The binder, a nanobody, covers a surface of the bacterial regulatory protein RecX made of helices and adjoining loops, where hydrophobic side chains lie among several arginines. All structures and outcomes described here are computed predictions, not experimental measurements.

Target sequence: MSQAPSLRARALRYLARREHTRAELENKLSGQTEDESELAAVLDDLARSGFLSDQRALENMINAHRGKRGAARIVHNLRNKGVGEELITAALPGLKAGETDAARNVWQRKFGALPHNASERARQMRFLQNRGFDFETIRIVLRDAEAKR

Starting nanobody: QVQLQESGGGLVQAGGSLRLSCAASGGDTNFFSMAWFRQAPGKAREFAAGILVEEGVTDYEDSVKGRFTISRDNAKNTMYLQMNSLKPEDTAVYYCAATSDPDKHVLRYESNYDYWGKGTQVTVSS

A model of the two together, with the target as the first chain:
Amino acid sequence: MSQAPSLRARALRYLARREHTRAELENKLSGQTEDESELAAVLDDLARSGFLSDQRALENMINAHRGKRGAARIVHNLRNKGVGEELITAALPGLKAGETDAARNVWQRKFGALPHNASERARQMRFLQNRGFDFETIRIVLRDAEAKR
Amino acid sequence: QVQLQESGGGLVQAGGSLRLSCAASGGDTNFFSMAWFRQAPGKAREFAAGILVEEGVTDYEDSVKGRFTISRDNAKNTMYLQMNSLKPEDTAVYYCAATSDPDKHVLRYESNYDYWGKGTQVTVSS
Repeated sequence: MSQAPSLRARALRYLARREHTRAELENKLSGQTEDESELAAVLDDLARSGFLSDQRALENMINAHRGKRGAARIVHNLRNKGVGEELITAALPGLKAGETDAARNVWQRKFGALPHNASERARQMRFLQNRGFDFETIRIVLRDAEAKR
Repeated sequence: QVQLQESGGGLVQAGGSLRLSCAASGGDTNFFSMAWFRQAPGKAREFAAGILVEEGVTDYEDSVKGRFTISRDNAKNTMYLQMNSLKPEDTAVYYCAATSDPDKHVLRYESNYDYWGKGTQVTVSS
């Protein structure tokens, strides 16, 4: 085995591949050090130097899911990654602004046809809810598709 | 006006080696990140290899890992891509890319790079 890279070098390898939240890096690196003060100092330095930013990690997660997932799913993922509620709250208007178009596109790709009965309608609505779209958004998508008929 | 110039491309038989060079000139060439991207005929341009210039941290696309090595010569302000065990699938135009923005440290993101070379053709025959 080659010599073990420093804690800072290991953190930079993660960050070079994609943005991470501080909590993500804490989870990935905590099992690799017995000195939690050293890990915190490394992460503080990476934040100060611009490599580590919860805001950019949030923006990347939003962009990766835009058009594919509803706001509730994206918020759930952001919380799981340790993004603070202040940043999530600031992002909500942008998440909601594109939600109906995203739901319409997802509905069109998965189903593309109006439900023939109440059971199918419930199935279509559950699918969209599982993707994180709220009830009002789902209702608008199905109503708009019915009017287009 | 920062300019990047690739060289070292050409025709090589499968199993062979090439070394690409990317020389930077004009303006502030104190880059934060540099990378090689490649575009095969009829395909989108894709990440091949990248380096955080000062830290020396590298990343590679899975299909080239173990065969390609990215490096930099600080004295010559030149980045290299050593390509060994070349395969016909490696045939592409190879582009050098760079950014001076420390916030754009993710090597795989094509949109992070502000400066691009014009590309050099690599052709691997069977």

Numbering runs sequentially along each chain rather than following an antibody scheme. At the start, the binder's CDR2 lies against target L12, R13 and F51, CDR1 also touches F51, and CDR3 reaches from L15 and A16 to R56 and N60. Every change is to the binder, and each trial is made on and compared with the best design so far.

Trial 1 makes P102→S in CDR3, where the proline grazes target G50. The change is predicted to benefit binding and is carried forward. Serine has no lasting contact with the target, so the contacts do not explain the gain.

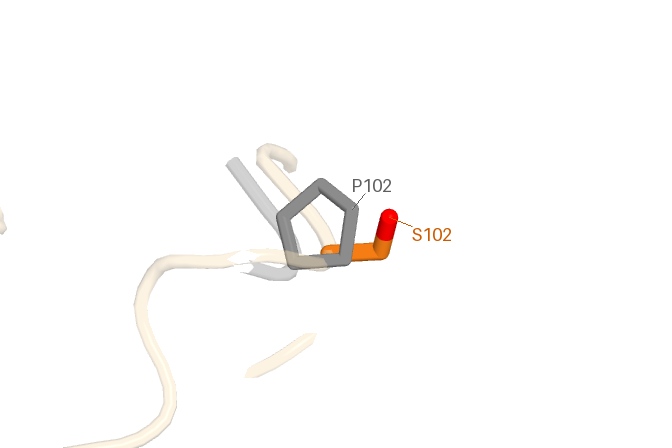
P102→S, with no target residue near enough to draw; close-ups show the old side chain in gray, the new in orange and target residues in blue. Each close-up shows one of several predicted models, with close polar atoms joined by dashes; some don't hold up in repeat predictions, and the text doesn't count them.

Trial 2 takes that serine, which stays clear of the target, to glycine: S102→G. The predicted outcome is a large loss of affinity. The binder can no longer be placed with confidence, perhaps because glycine leaves CDR3 too flexible.

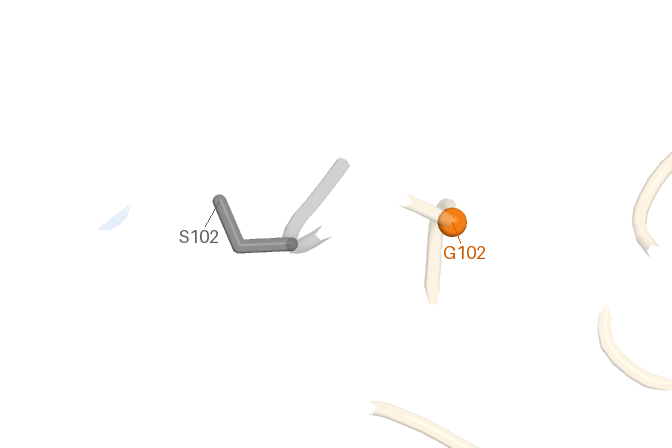
S102→G, laid onto the earlier design's pose, with no target residue near enough to draw.

Trial 3 combines F32→I in CDR1, where phenylalanine rests on target F51, with S102→P at the position that makes no contact. The result is probably a much better binder, as modelled, and both changes are kept. I32 has no steady contact, while P102 now lies against target G50 and F51. Binder L52 gains target L12, binder D103 pairs with target R56, and binder D62 loses its salt bridge to target R17. With proline restored, only I32 differs from the start, so it accounts for the net gain. The smaller side chain may let the other loops settle around F51.

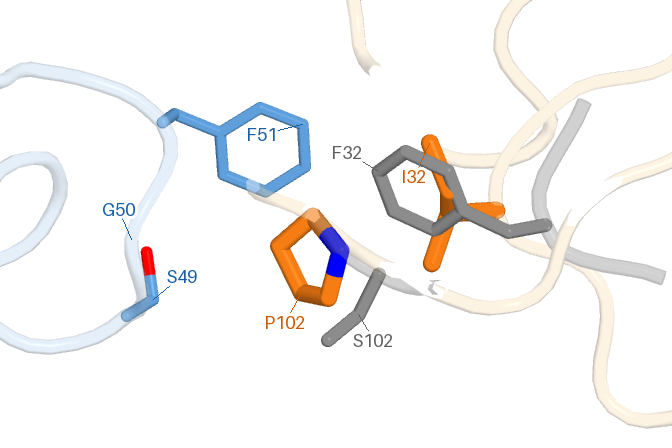
F32→I and S102→P, with target S49, G50 and F51.

Trial 4 makes V106→Y in CDR3, where valine sits against target R17 and R18. This is predicted to be strongly detrimental to binding. No reliable placement emerges, which suggests the aromatic ring is too large for the site.

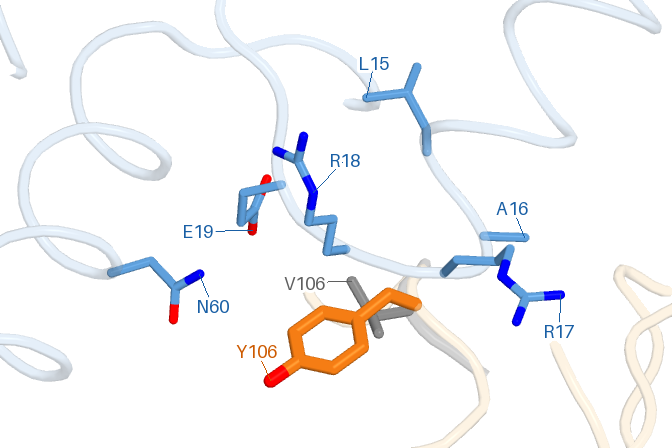
V106→Y, with target L15 through E19 and N60.

Trial 5 makes D103→T in CDR3, replacing an aspartate that lies along target R56 and forms a salt bridge with it. The prediction is a gain of affinity, and the change is kept. Threonine touches target G50 and R56. Binder H105 adds close contact with target E19, while binder P102 leaves G50. A compact, neutral side chain may fit here well enough to outweigh the lost charge pair.

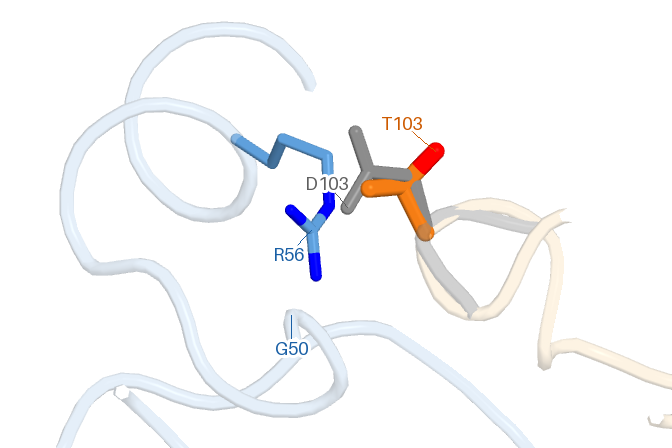
D103→T, with target G50 and R56.

Trial 6 makes H105→N in CDR3. The histidine nestles against target L15, E19 and F51, and hydrogen-bonds to E19, R56 and the backbones of L15 and F51. The variant is expected to be a worse binder. Asparagine keeps the bonds to L15 and R56 and still touches F51, but loses E19 and the F51 backbone bond. New contacts from binder L52, T103 and V106 do not compensate, probably because the smaller amide cannot span the site as the ring does.

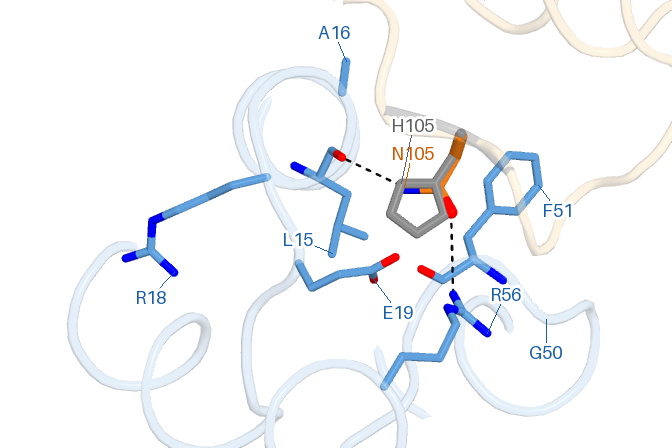
H105→N, with target residues including L15, E19, F51 and R56.

Trial 7 replaces the same hydrogen-bonded histidine with arginine, H105→R. The change is predicted to harm binding severely. Arginine keeps only a contact with target F51, and binder E54 loses target R8 and L12. A long, positive side chain probably suits neither the geometry of this site nor the neighbouring target R56.

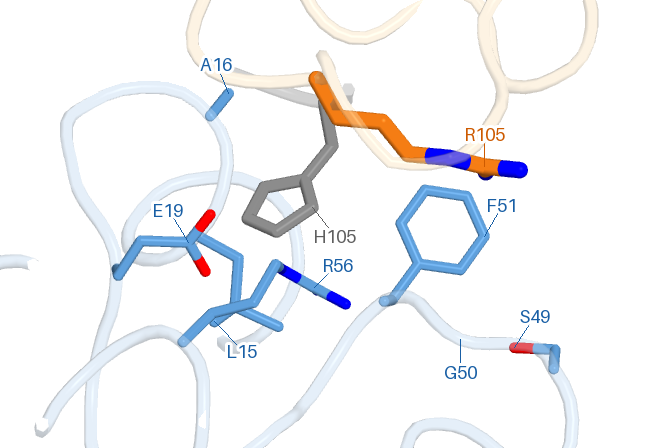
H105→R, with target residues including L15, E19, F51 and R56.

Trial 8 pairs E55→L in CDR2 with T103→W. The glutamate lies against target A9 and L12, and the threonine against target G50 and R56. The computed outcome is a loss of affinity. L55 keeps only A9, while W103 has the same neighbours as threonine. Either the lost L12 contact or tryptophan's bulk could be responsible.

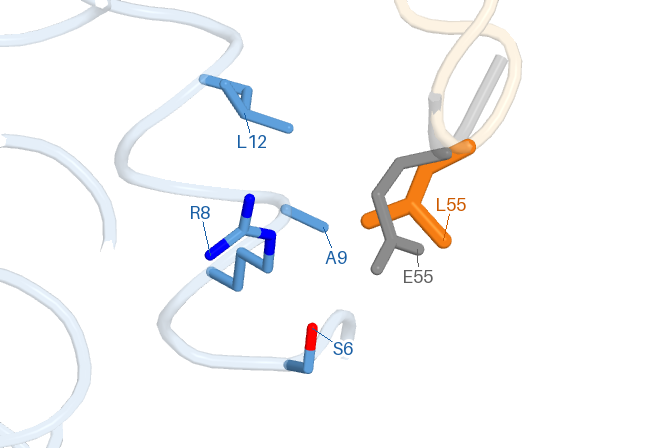
E55→L, with target S6, R8, A9 and L12.

Trial 9 pairs E54→W in CDR2 with P102→L. The glutamate touches target L12 and forms a salt bridge with target R8, and the proline rests on target S49 and F51. The model points to a worse binder. W54 holds no contact, whereas L102 keeps proline's partners and adds G50. Binder L52, E55 and T103 also lose contacts. The missing salt bridge is a plausible cause, though the changes are not tested apart.

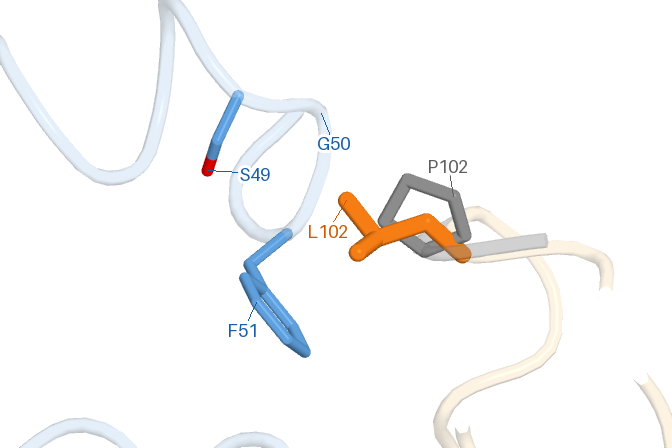
P102→L, with target S49, G50 and F51.

Trial 10 makes L107→Y and Y109→V in CDR3. The leucine lies on target A16, with a hydrogen bond between their backbones, and the tyrosine only brushes target N60. The pair is predicted to be detrimental to binding. Y107 preserves both interactions with A16, and V109 is out of contact. Binder E54 eases away from target R8 and L12, and binder H105 from target E19, so the cost may be indirect and cannot be assigned to either change.

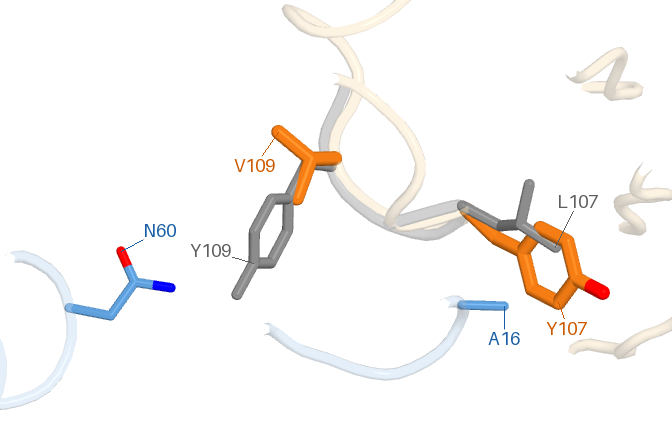
L107→Y and Y109→V, with target A16 and N60.

Trial 11 combines T103→L, at the threonine beside target G50 and R56, with L107→Y, at the leucine bonded to target A16. The predicted loss of affinity is large, and the complex has no dependable modelled arrangement. Y107 kept its contacts in trial 10, which casts suspicion on the larger residue at 103 without isolating it.

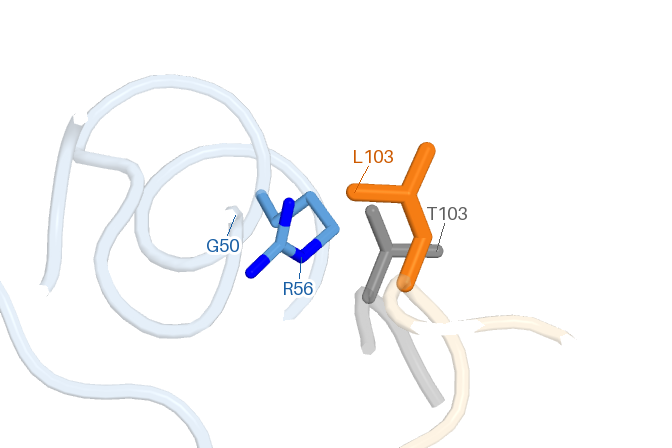
T103→L, with target G50 and R56.

Trial 12 makes V106→I, at the valine against target R17 and R18. As modelled, this is probably a neutral change, and valine stays. Isoleucine retains both contacts and reaches target E19. The site seems to tolerate a slightly larger side chain with valine's branching, without rewarding it.

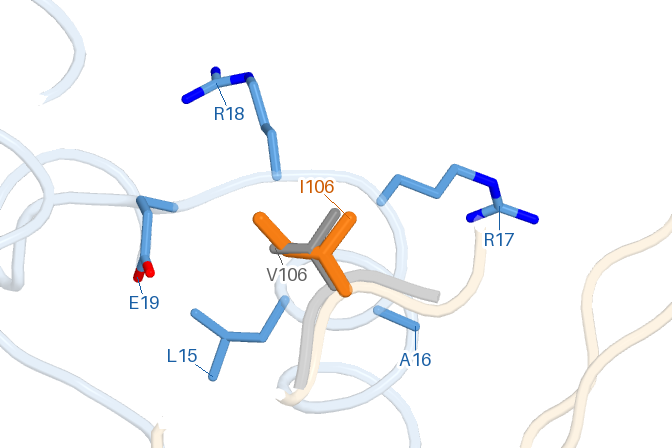
V106→I, with target L15 through E19.

Trial 13 pairs H105→W with R108→F in CDR3. The histidine bonds to target L15, E19, F51 and R56, while the arginine sits near the like charge of target R17. Together the changes are predicted to be highly detrimental. The binder shifts: W105 touches target L15, A16 and F51 without histidine's hydrogen bonds, F108 lies on R17, and binder L52 and E54 lose contacts. Trials 6 and 7 make the loss of histidine the likelier cause, though F108 may contribute.

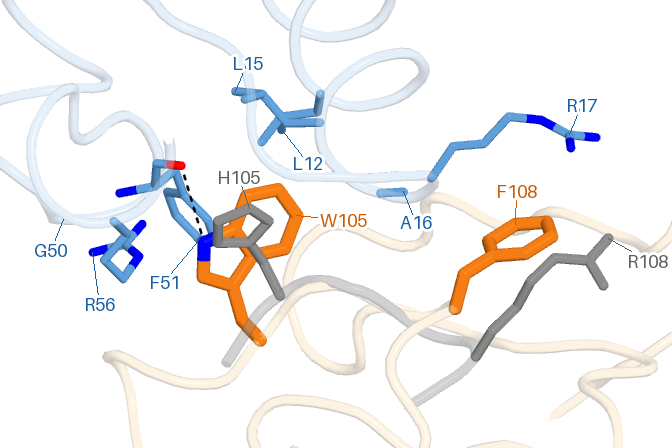
H105→W and R108→F, with target residues including L15, A16, R17, F51 and R56.

Trial 14 makes L52→I in CDR2, where leucine covers target L12 and A16. The prediction is essentially no change in affinity, and leucine stays. Isoleucine keeps both contacts and adds target F51. Binder E55 gains a hydrogen bond to target S6, and binder V57 reaches target A9. Either aliphatic shape appears adequate for this hydrophobic patch.

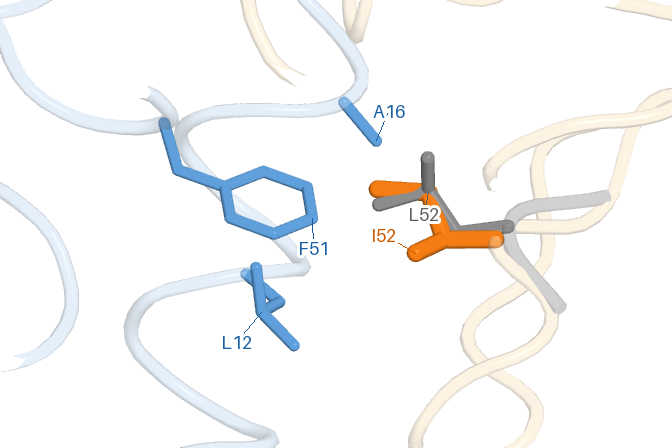
L52→I, with target L12, A16 and F51.

Trial 15 combines E55→P, at the glutamate on target A9 and L12, with V106→L, at the valine on target R17 and R18. The variant is expected to be a much worse binder. P55 keeps both neighbours, but L106 holds only R18. Binder E54 draws back from target R8 and L12, and binder H105 from target E19. Proline may distort CDR2, or leucine's different branching may fit poorly; the trial cannot separate the two.

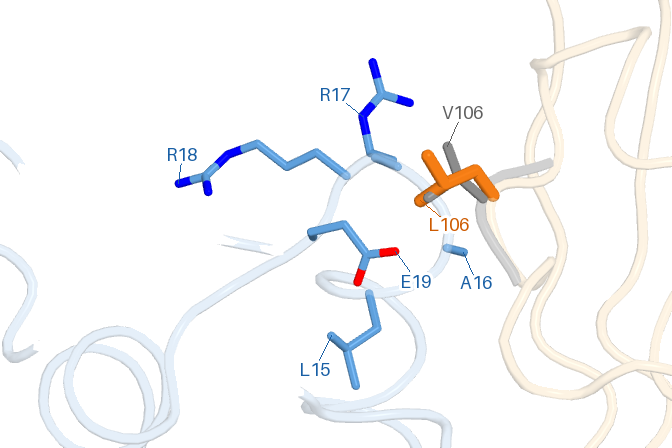
V106→L, with target L15 through E19.

Trial 16 makes R108→D, reversing the charge that sits near target R17. This is predicted to be about neutral for binding, and arginine stays. Aspartate forms no stable contact with the target, so no salt bridge results, and the original repulsion probably costs little.

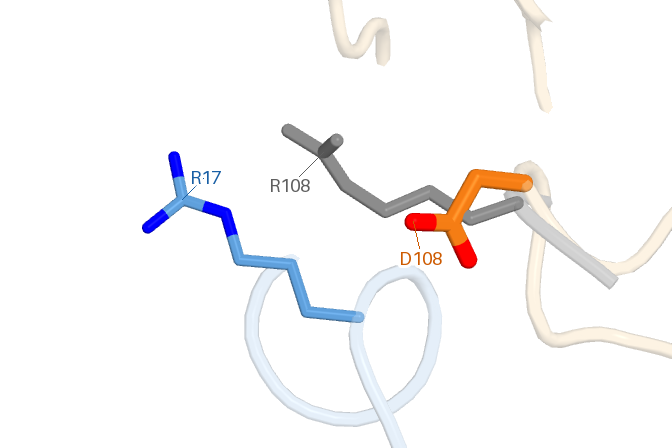
R108→D, with target R17.

The best design overall comes from trial 5. It differs from the start by F32→I and D103→T, has a confidently modelled interface and is predicted to bind far better.

Final nanobody: QVQLQESGGGLVQAGGSLRLSCAASGGDTNFISMAWFRQAPGKAREFAAGILVEEGVTDYEDSVKGRFTISRDNAKNTMYLQMNSLKPEDTAVYYCAATSDPTKHVLRYESNYDYWGKGTQVTVSS

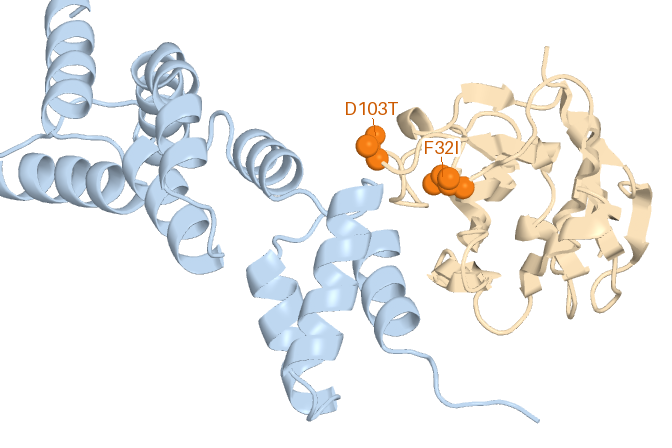
The whole final complex, with the target in pale blue, the binder in pale orange and the side chains that differ from the start as orange spheres.

Against this target, the predictions favor histidine at binder position 105, where its ring meets target L15 and F51 and also bonds to E19 and R56. Around it they favor compact residues: threonine at 103 against target G50 and R56, and valine or isoleucine at 106 against target R17 and R18. The best design has proline at 102 beside target F51, and leucine at 107, backbone-bonded to target A16. In CDR1, isoleucine is preferred to phenylalanine at 32.

In CDR2, leucine or isoleucine at 52 covers target L12 and A16, with binder E55 and V57 also on L12. Binder E54 and D59 pair with target R8 and R17 and look worth keeping, although E54 is changed only in combination and D59 is untested. The predictions disfavor glycine at 102, tyrosine at 106 and every replacement tried for H105. Larger residues at 103 and 107 are suspect, but only on the evidence of paired changes, and reversing the charge at 108 brings no clear predicted benefit.